# Design review: a nanobody against a MoaD family protein

The nanobody covered a surface of helices and loops on its target, a MoaD family protein from Eggerthellaceae. This surface was rich in acidic side chains, with hydrophobic ones set among them. All structures and outcomes described here were predicted by computation, and none was tested experimentally.

Target sequence, possibly one domain of the protein: MLVKFFATYRQIAGCKSCDVPAPQDVLALMEELSKRWPEFRNLILNEDGTDKGDDVIIMVNGRHIEHLEGVATPLTEQDYVAVTPLVAGG

Starting nanobody: QVQLQESGGGLVQPGGSLRLSCAASGLDIRYYRGSWYRQAPGKERELVATTGNPFAPSQYADSVKGRFTISRDNAKNTVSLQMNSLKPEDTAVYYCNLRFLGRRSSDNYWGQGTQVTVSS

Structure prediction before any mutation:
């Protein structure tokens, strides 16, 4: 599954896009991103483990997850995921 | 239809134990933060315990640390509270709460409550 990073997130990930084995859903994706890049933990999640949706945009196939099933949105290997800060630098 | 059904309350002597259970239907508890609250007569409802998730550990009120253990069973869609070394001060109606881990703060569900009475 292709994950595309934008703005300052590219510097954290060290790539513009990365191939990540498709997890079950967006919640599992957030867990994988937090494990692979520990700096993402505090960017995408509150301290209590809830979604920071006001500061981070996650899109699946061009749709914001809040218009889908949120963190419960299922994922497949054919899906295209974009992860971007709400406020881009510059 | 989302429904939360609490069970396991009752009358118990000081020092005794009870296990509360919260069975959920109409949702998948994997995507929810589970909590137990309690309310004694004439007092405000207070947080007792919150389940951990992959991103945060379980949390407990100071008054119950070391005596109570919150757990979840995703296969049974159930959140439980093991209450040991019960004291008269633990007497209250206990409520299960499930809160969606995502942005939609309106996804916040409550059970009807189960009475716990600790009396000699």

Numbering runs sequentially along each chain rather than by an antibody scheme. At the start, all three of the binder's variable loops (CDRs) made contact: CDR1 near target Q24 and D25, CDR2 between target E31 and D48, and CDR3 around target D51, E66 and V71. Each mutant was made from, and compared with, the baseline, meaning the best design up to that point.

## 1. R30Y+P54E

The R30Y+P54E change seemed to hurt predicted binding badly. Binder R30 had hydrogen-bonded to target Q24, and binder P54 had rested against target E31. The mutant could not be placed reliably on the target. A glutamate beside E31 may have been repelled, but that effect could not be separated from the loss of the arginine.

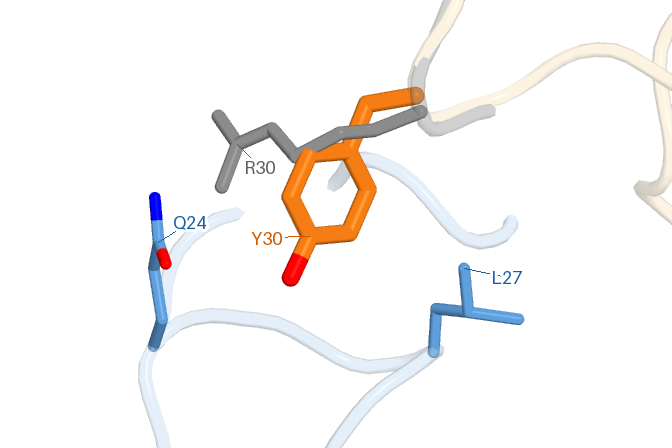
R30Y is laid onto the baseline pose near target Q24 and L27, with the old side chain gray, the new one orange and target residues blue. In every panel, a dashed line is a polar contact in that particular model; a bond that most other predictions lack is treated as absent in the text.

## 2. N53R+F55V

The computed effect of N53R+F55V on binding was unfavorable. Binder N53 had hydrogen-bonded to the backbone of target D48, while binder F55 had lain against target L27, M30, E31, L45 and G49. No dependable pose emerged. Valine was perhaps too small for that patch, or arginine too bulky beside the target loop.

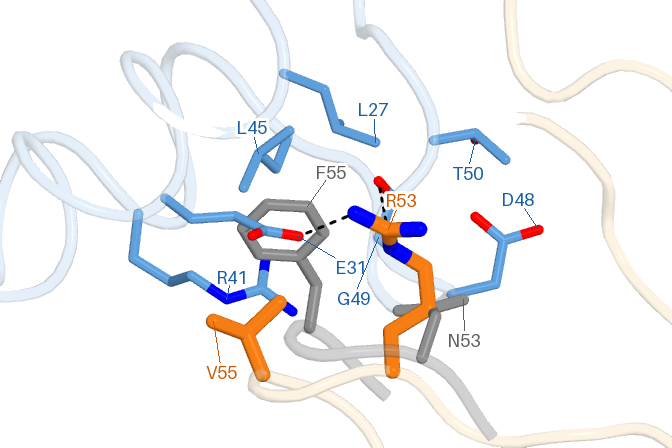
N53R+F55V is shown with target L27, E31, R41, L45 and D48.

## 3. R30T+G102A

With R30T+G102A installed, the nanobody was predicted to be a far inferior binder. The edits removed the arginine that bonded to target Q24 and added a methyl group where binder G102 had only grazed target D51 and V71. The pose was uncertain, leaving a lost bond and a stiffer CDR3 as possible causes.

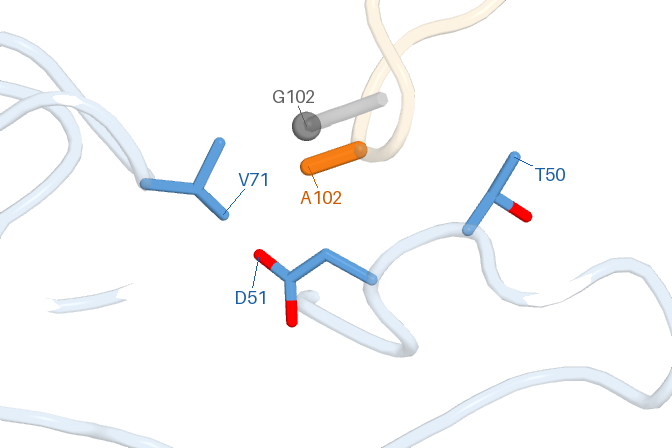
G102A is overlaid on the baseline pose beside target T50, D51 and V71.

## 4. F55Y+F100Y

The F55Y+F100Y change appeared to weaken modelled binding. Binder F55 had occupied the patch around target M30 and L45, and binder F100 had leaned on target V71. Each ring gained a hydroxyl, which is costly to bury without a partner, though no reliable pose was available to support that explanation.

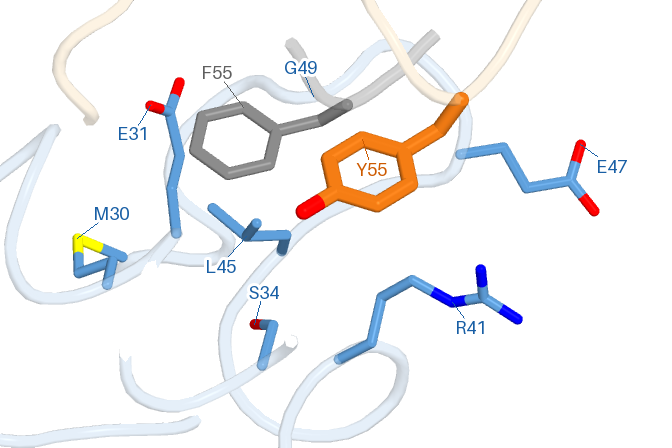
F55Y is drawn among target M30, E31, S34, R41 and L45.

## 5. R33L+L101M

For R33L+L101M, the predicted effect on binding was favorable. Binder R33 had formed a salt bridge with target D48, whereas leucine simply rested against that residue. Binder M101 kept the backbone hydrogen bond to target D51 while the side-chain contact shifted from target L27 to G49.

The salt bridge from position 33 thus looked dispensable, perhaps because binder R99 paired with target D48 in this mutant. Neither edit could be credited alone, and both were carried into the new baseline.

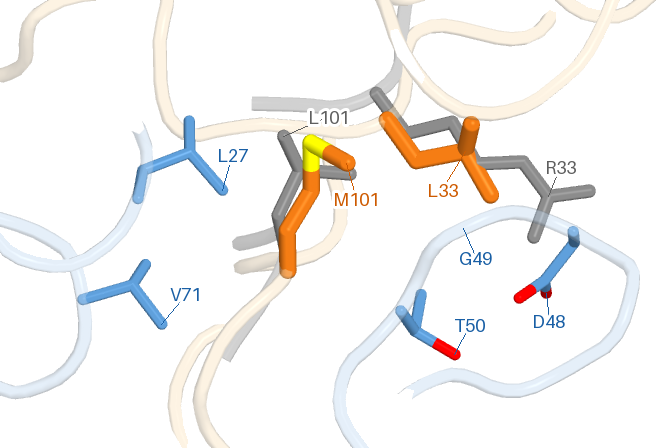
R33L+L101M appears with target L27, D48, G49, T50 and V71.

## 6. P54L+R103Y

Carrying P54L+R103Y, the nanobody was expected to bind much less well. Binder P54 had contacted target E31. Binder R103, paired with target E66 in the starting design, only brushed target D51 in this baseline. The mutant had no trustworthy pose, and those modest contacts did not explain so large a loss or show which edit caused it.

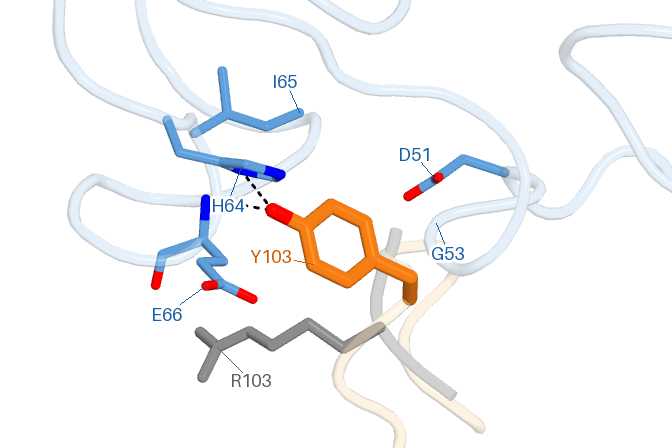
R103Y is shown near target D51, G53, H64, I65 and E66.

## 7. L33Y+R104D

The L33Y+R104D change seemed very harmful to predicted binding. Binder L33 had sat against target D48, and binder R104 had made a salt bridge with target D54. The new contacts could not be established. Reversing a charge beside an acidic loop plausibly caused repulsion, and the larger tyrosine may also have fitted poorly.

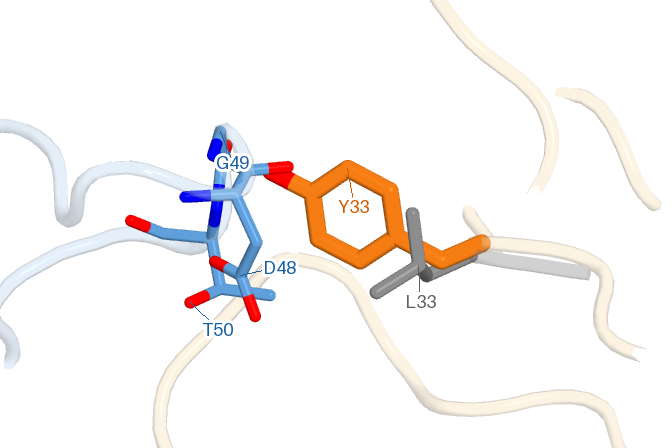
L33Y is placed on the baseline pose beside target D48, G49 and T50.

## 8. Y31Q+N53I

The modelled effect of Y31Q+N53I was strongly unfavorable. Binder Y31 had done two jobs, hydrogen-bonding to target D25 and lying across D25, L27 and A72. Glutamine lacks that broad ring, and isoleucine's side chain cannot reproduce a polar contact like the one from binder N53 to target D48. With the pose unresolved, either loss might have been responsible.

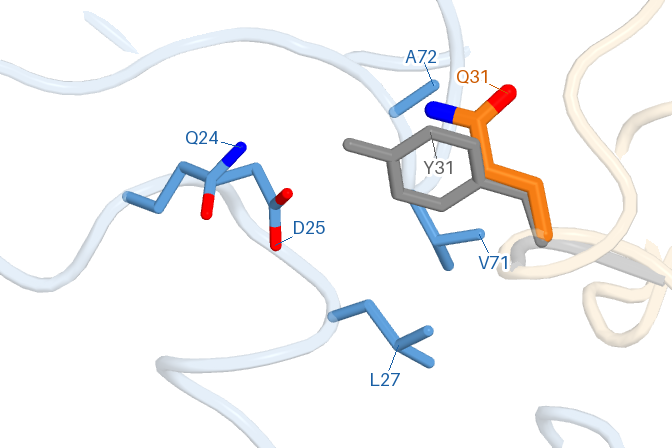
Y31Q is superimposed on the baseline pose with target Q24, D25, L27, V71 and A72.

## 9. F55M+R99Y

With F55M+R99Y in place, the nanobody was computed to be a much poorer binder. The edits took away both the binder's ring on the target's L27, M30 and L45 patch and its salt bridge to target D48. No convincing pose formed. Since position 33 was already leucine, replacing R99 may have left that aspartate without a positive partner.

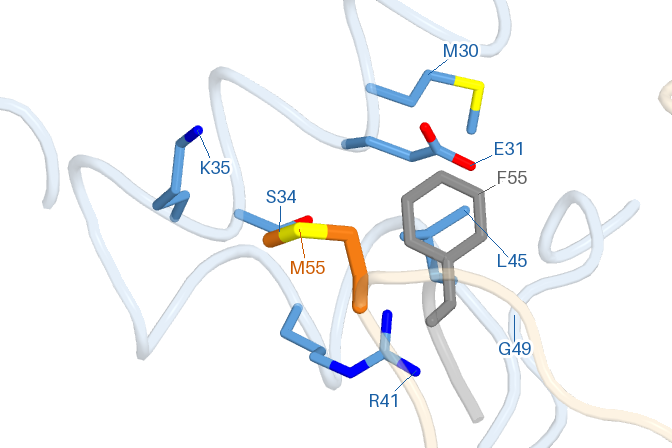
F55M is drawn with target M30, E31, S34, K35, R41 and L45.

## 10. N53G+P54L

The N53G+P54L change seemed to help predicted binding greatly. Binder G53 bonded to the backbone of target D48 through its own backbone. Where proline had touched only target E31, binder L54 reached target L27, M30, E31 and L45. It also made a backbone hydrogen bond with target G49; unlike proline, leucine has an amide hydrogen to donate.

The neighboring contacts rearranged. Binder F55 left target L27 and M30 and gained S34, binder L33 moved from target D48 to T50, and binder R30 gained a salt bridge with target D25.

P54L had fared badly in mutant 6, so context mattered. Glycine may have let CDR2 bend enough to seat the leucine, or R103Y may have masked a benefit earlier. Both N53G and P54L joined the baseline.

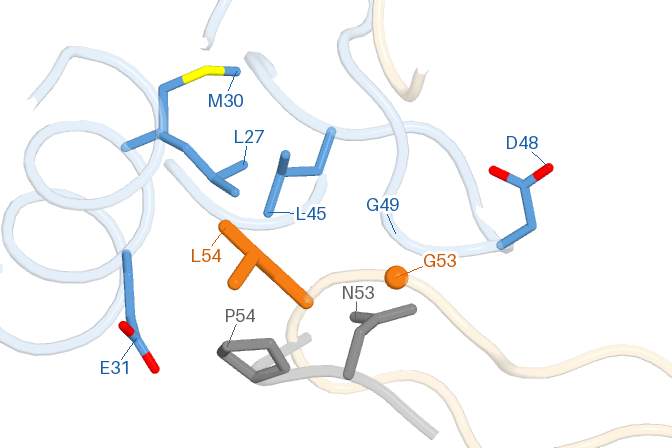
N53G+P54L is shown against target L27, M30, E31, L45, D48 and G49.

## 11. Y31L+R99L

The predicted effect of Y31L+R99L was markedly unfavorable. Binder L31 still touched target L27 and A72 but lost tyrosine's hydrogen bond to D25. Binder L99 made no lasting contact in place of the salt bridge to target D48, and binder L54 lost touch with target M30. Hydrophobic contact alone apparently could not replace the two polar links to aspartates.

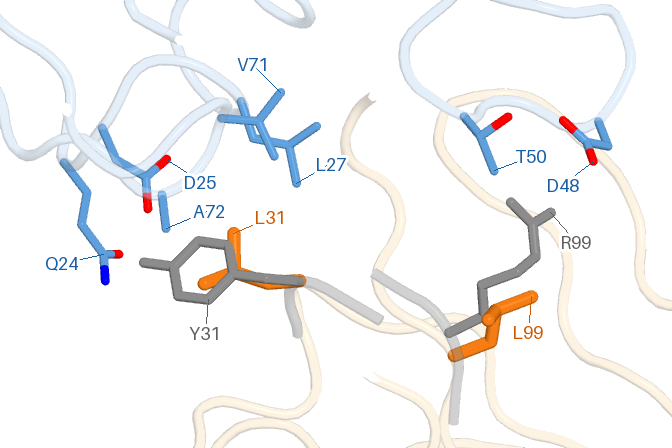
Y31L+R99L appears beside target D25, L27, D48, T50 and A72.

## 12. L54S+R103S

With L54S+R103S installed, the nanobody was expected to be a far weaker binder. Binder S54 hydrogen-bonded to target E31 but gave up leucine's packing and the backbone bond to target G49, while binder F55 lost target L45. Binder S103 traded salt bridges with target D54 and E66 for hydrogen bonds to target D51 and G53. The new bonds, even with contacts gained at binder L33, M101 and R104, seemed a poor exchange for hydrophobic burial and charge pairing.

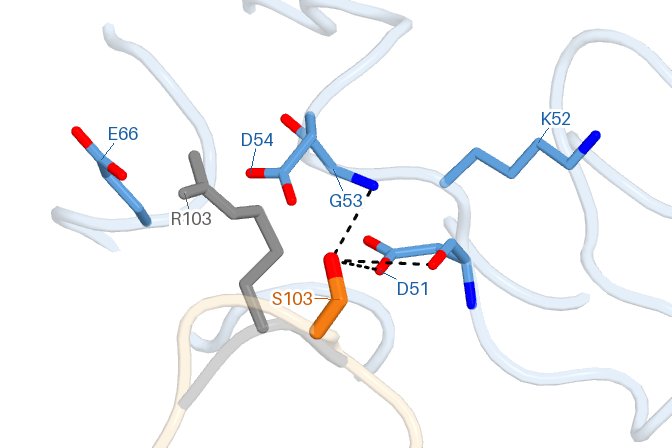
R103S is drawn with target D51, K52, G53, D54 and E66.

## 13. G102S+R104W

The G102S+R104W change appeared to hurt computed binding. Binder S102, like the glycine before it, only skimmed the target. Binder W104 lay against target G53 and E66 but lacked arginine's hydrogen bond to the E66 backbone. Losing that bond and a positive charge near acidic residues was a plausible cause, although serine may also have constrained the loop.

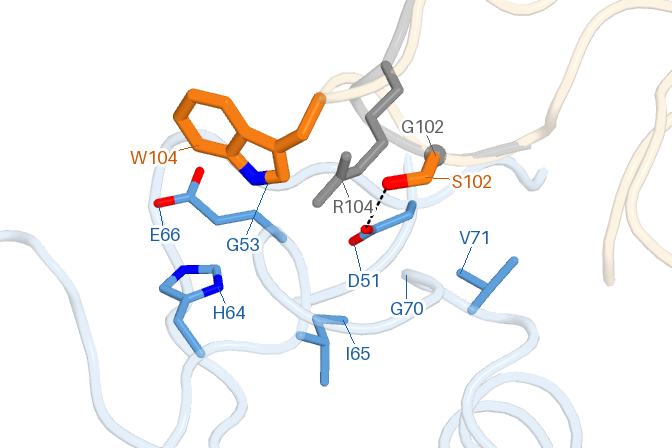
G102S+R104W is shown near target D51, G53, E66, G70 and V71.

## 14. L54F+M101T

For L54F+M101T, the modelled effect on binding was severely unfavorable. Binder L54 had filled the patch around target M30, and binder M101 had touched target L27 and T50 while bonding to the D51 backbone. The mutant's placement was uncertain. Phenylalanine may have been too large beside binder F55, or threonine too short and polar to stand in for methionine.

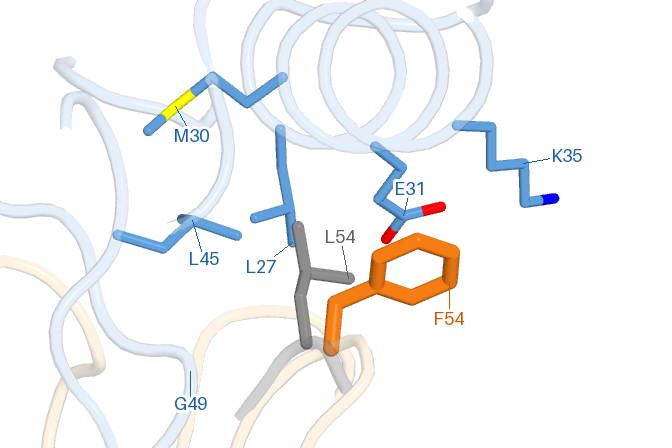
L54F is drawn among target L27, M30, E31, K35, L45 and G49.

## 15. Y31R+R104G

Bearing Y31R+R104G, the nanobody was predicted to bind far less well. Binder R31 formed a salt bridge with target D25 and kept contact with L27 and A72, but binder G104 lost the hold on target E66 and found no steady replacement. The pose also changed, so the new charge pair could not be read as a simple local gain.

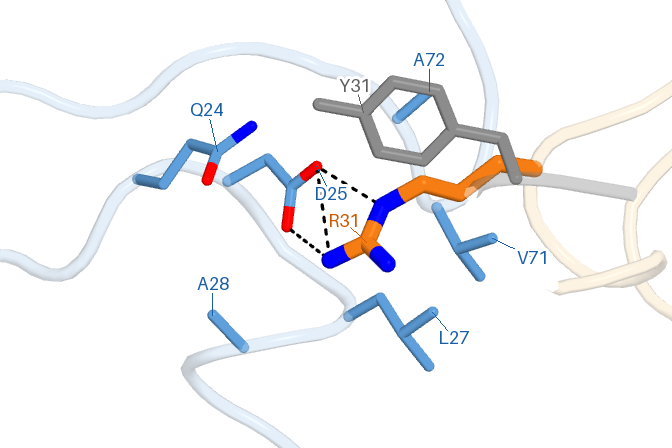
Y31R appears with target Q24, D25, L27, A28, V71 and A72.

## 16. L54P+M101L

The L54P+M101L change, which restored two starting residues, seemed to damage predicted binding heavily. Binder L101 made the same contacts as methionine. Binder P54 kept target L27 and E31 but lost M30, L45 and the backbone bond to G49. The contacts therefore pointed to position 54, and suggested that binder G53 was not sufficient by itself.

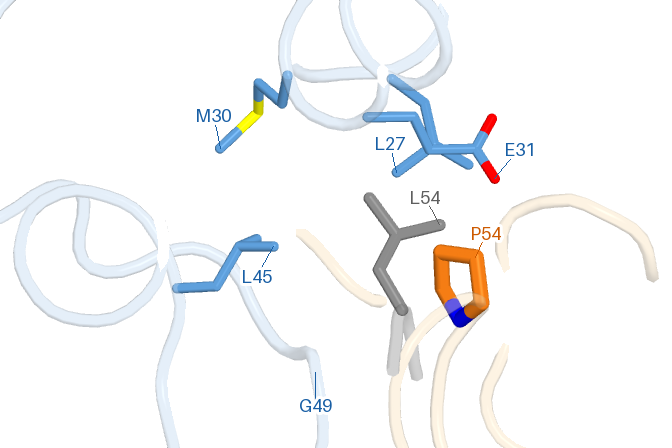
L54P is shown with target L27, M30, E31, L45 and G49.

## 17. L54P+R104Y

The computed effect of L54P+R104Y was strongly unfavorable. Binder P54 touched target L27, E31 and G49, again without M30, L45 or the backbone bond. Binder Y104 rested on target H64 and E66 but lost the hydrogen bond to the latter. A second large loss with proline strengthened the case for leucine, though neither mutant isolated the edit.

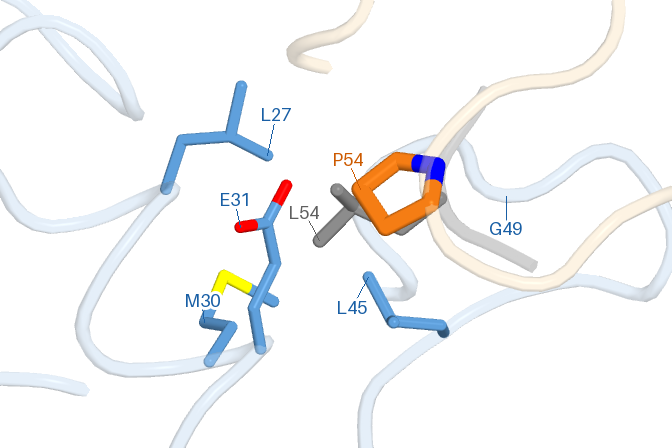
This mutant's L54P edit is drawn beside target L27, M30, E31, L45 and G49.

## 18. Y31K+A56L

With Y31K+A56L installed, the nanobody was modelled as a much inferior binder. Binder Y31 had engaged target D25, L27 and A72, and binder A56 had sat against target D48. No reliable pose was found. Lysine may have replaced the ring poorly despite its complementary charge, or leucine may have crowded the target loop.

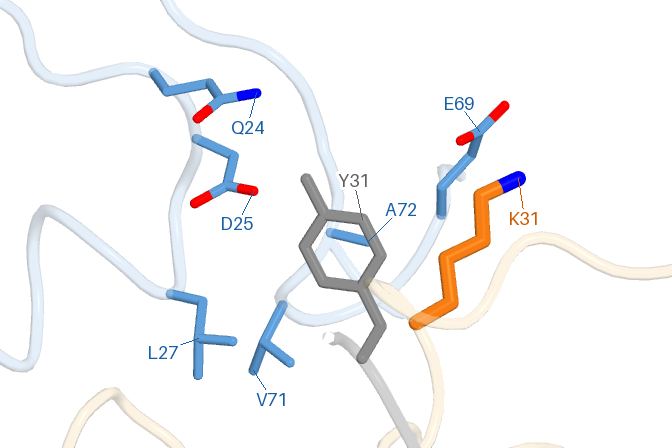
Y31K is shown near target Q24, D25, L27, E69, V71 and A72.

## The resulting design

The best design was mutant 10, which carried R33L+N53G+P54L+L101M relative to the start. It was predicted to bind far better than the starting nanobody, and its interface was modelled with confidence.

Final sequence: QVQLQESGGGLVQPGGSLRLSCAASGLDIRYYLGSWYRQAPGKERELVATTGGLFAPSQYADSVKGRFTISRDNAKNTVSLQMNSLKPEDTAVYYCNLRFMGRRSSDNYWGQGTQVTVSS

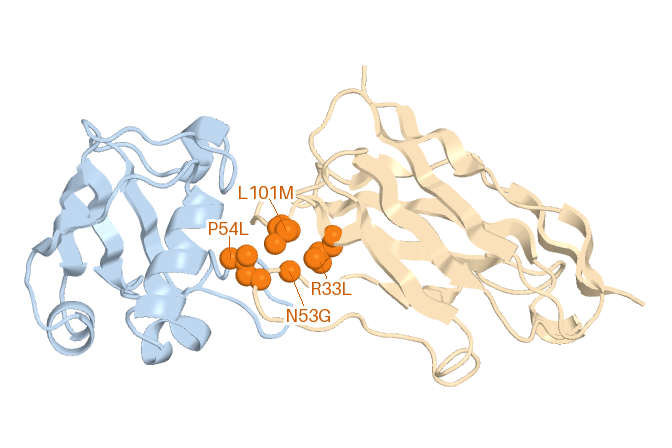
The whole final complex is shown with the target pale blue, the binder pale orange and the side chains that differ from the start as orange spheres.

## What this target wants from a binder

The predictions favored a CDR2 that covered the target's L27, M30 and L45 patch while bonding backbone to backbone with target D48 and G49. That arrangement used glycine at binder position 53, leucine at 54, phenylalanine at 55 and a small alanine at 56. Nearby, hydrophobic binder residues L33, F100 and M101 covered target T50, V71 and L27, and the M101 backbone held target D51.

Around this core, the predictions favored partners for the target's acidic residues: binder R30 and the ring and hydroxyl of Y31 for target D25, binder R99 for target D48, and binder R103 and R104 for the region of target D54 and E66. Position 33 was the exception, doing well without its arginine.

Because edits always came in pairs, single-position preferences remained inferences. Within that limit, the predictions argued against proline, polar or aromatic residues at binder position 54, against replacing binder Y31 or F55, against enlarging binder A56 or G102, and against removing or reversing the positive charges of CDR3.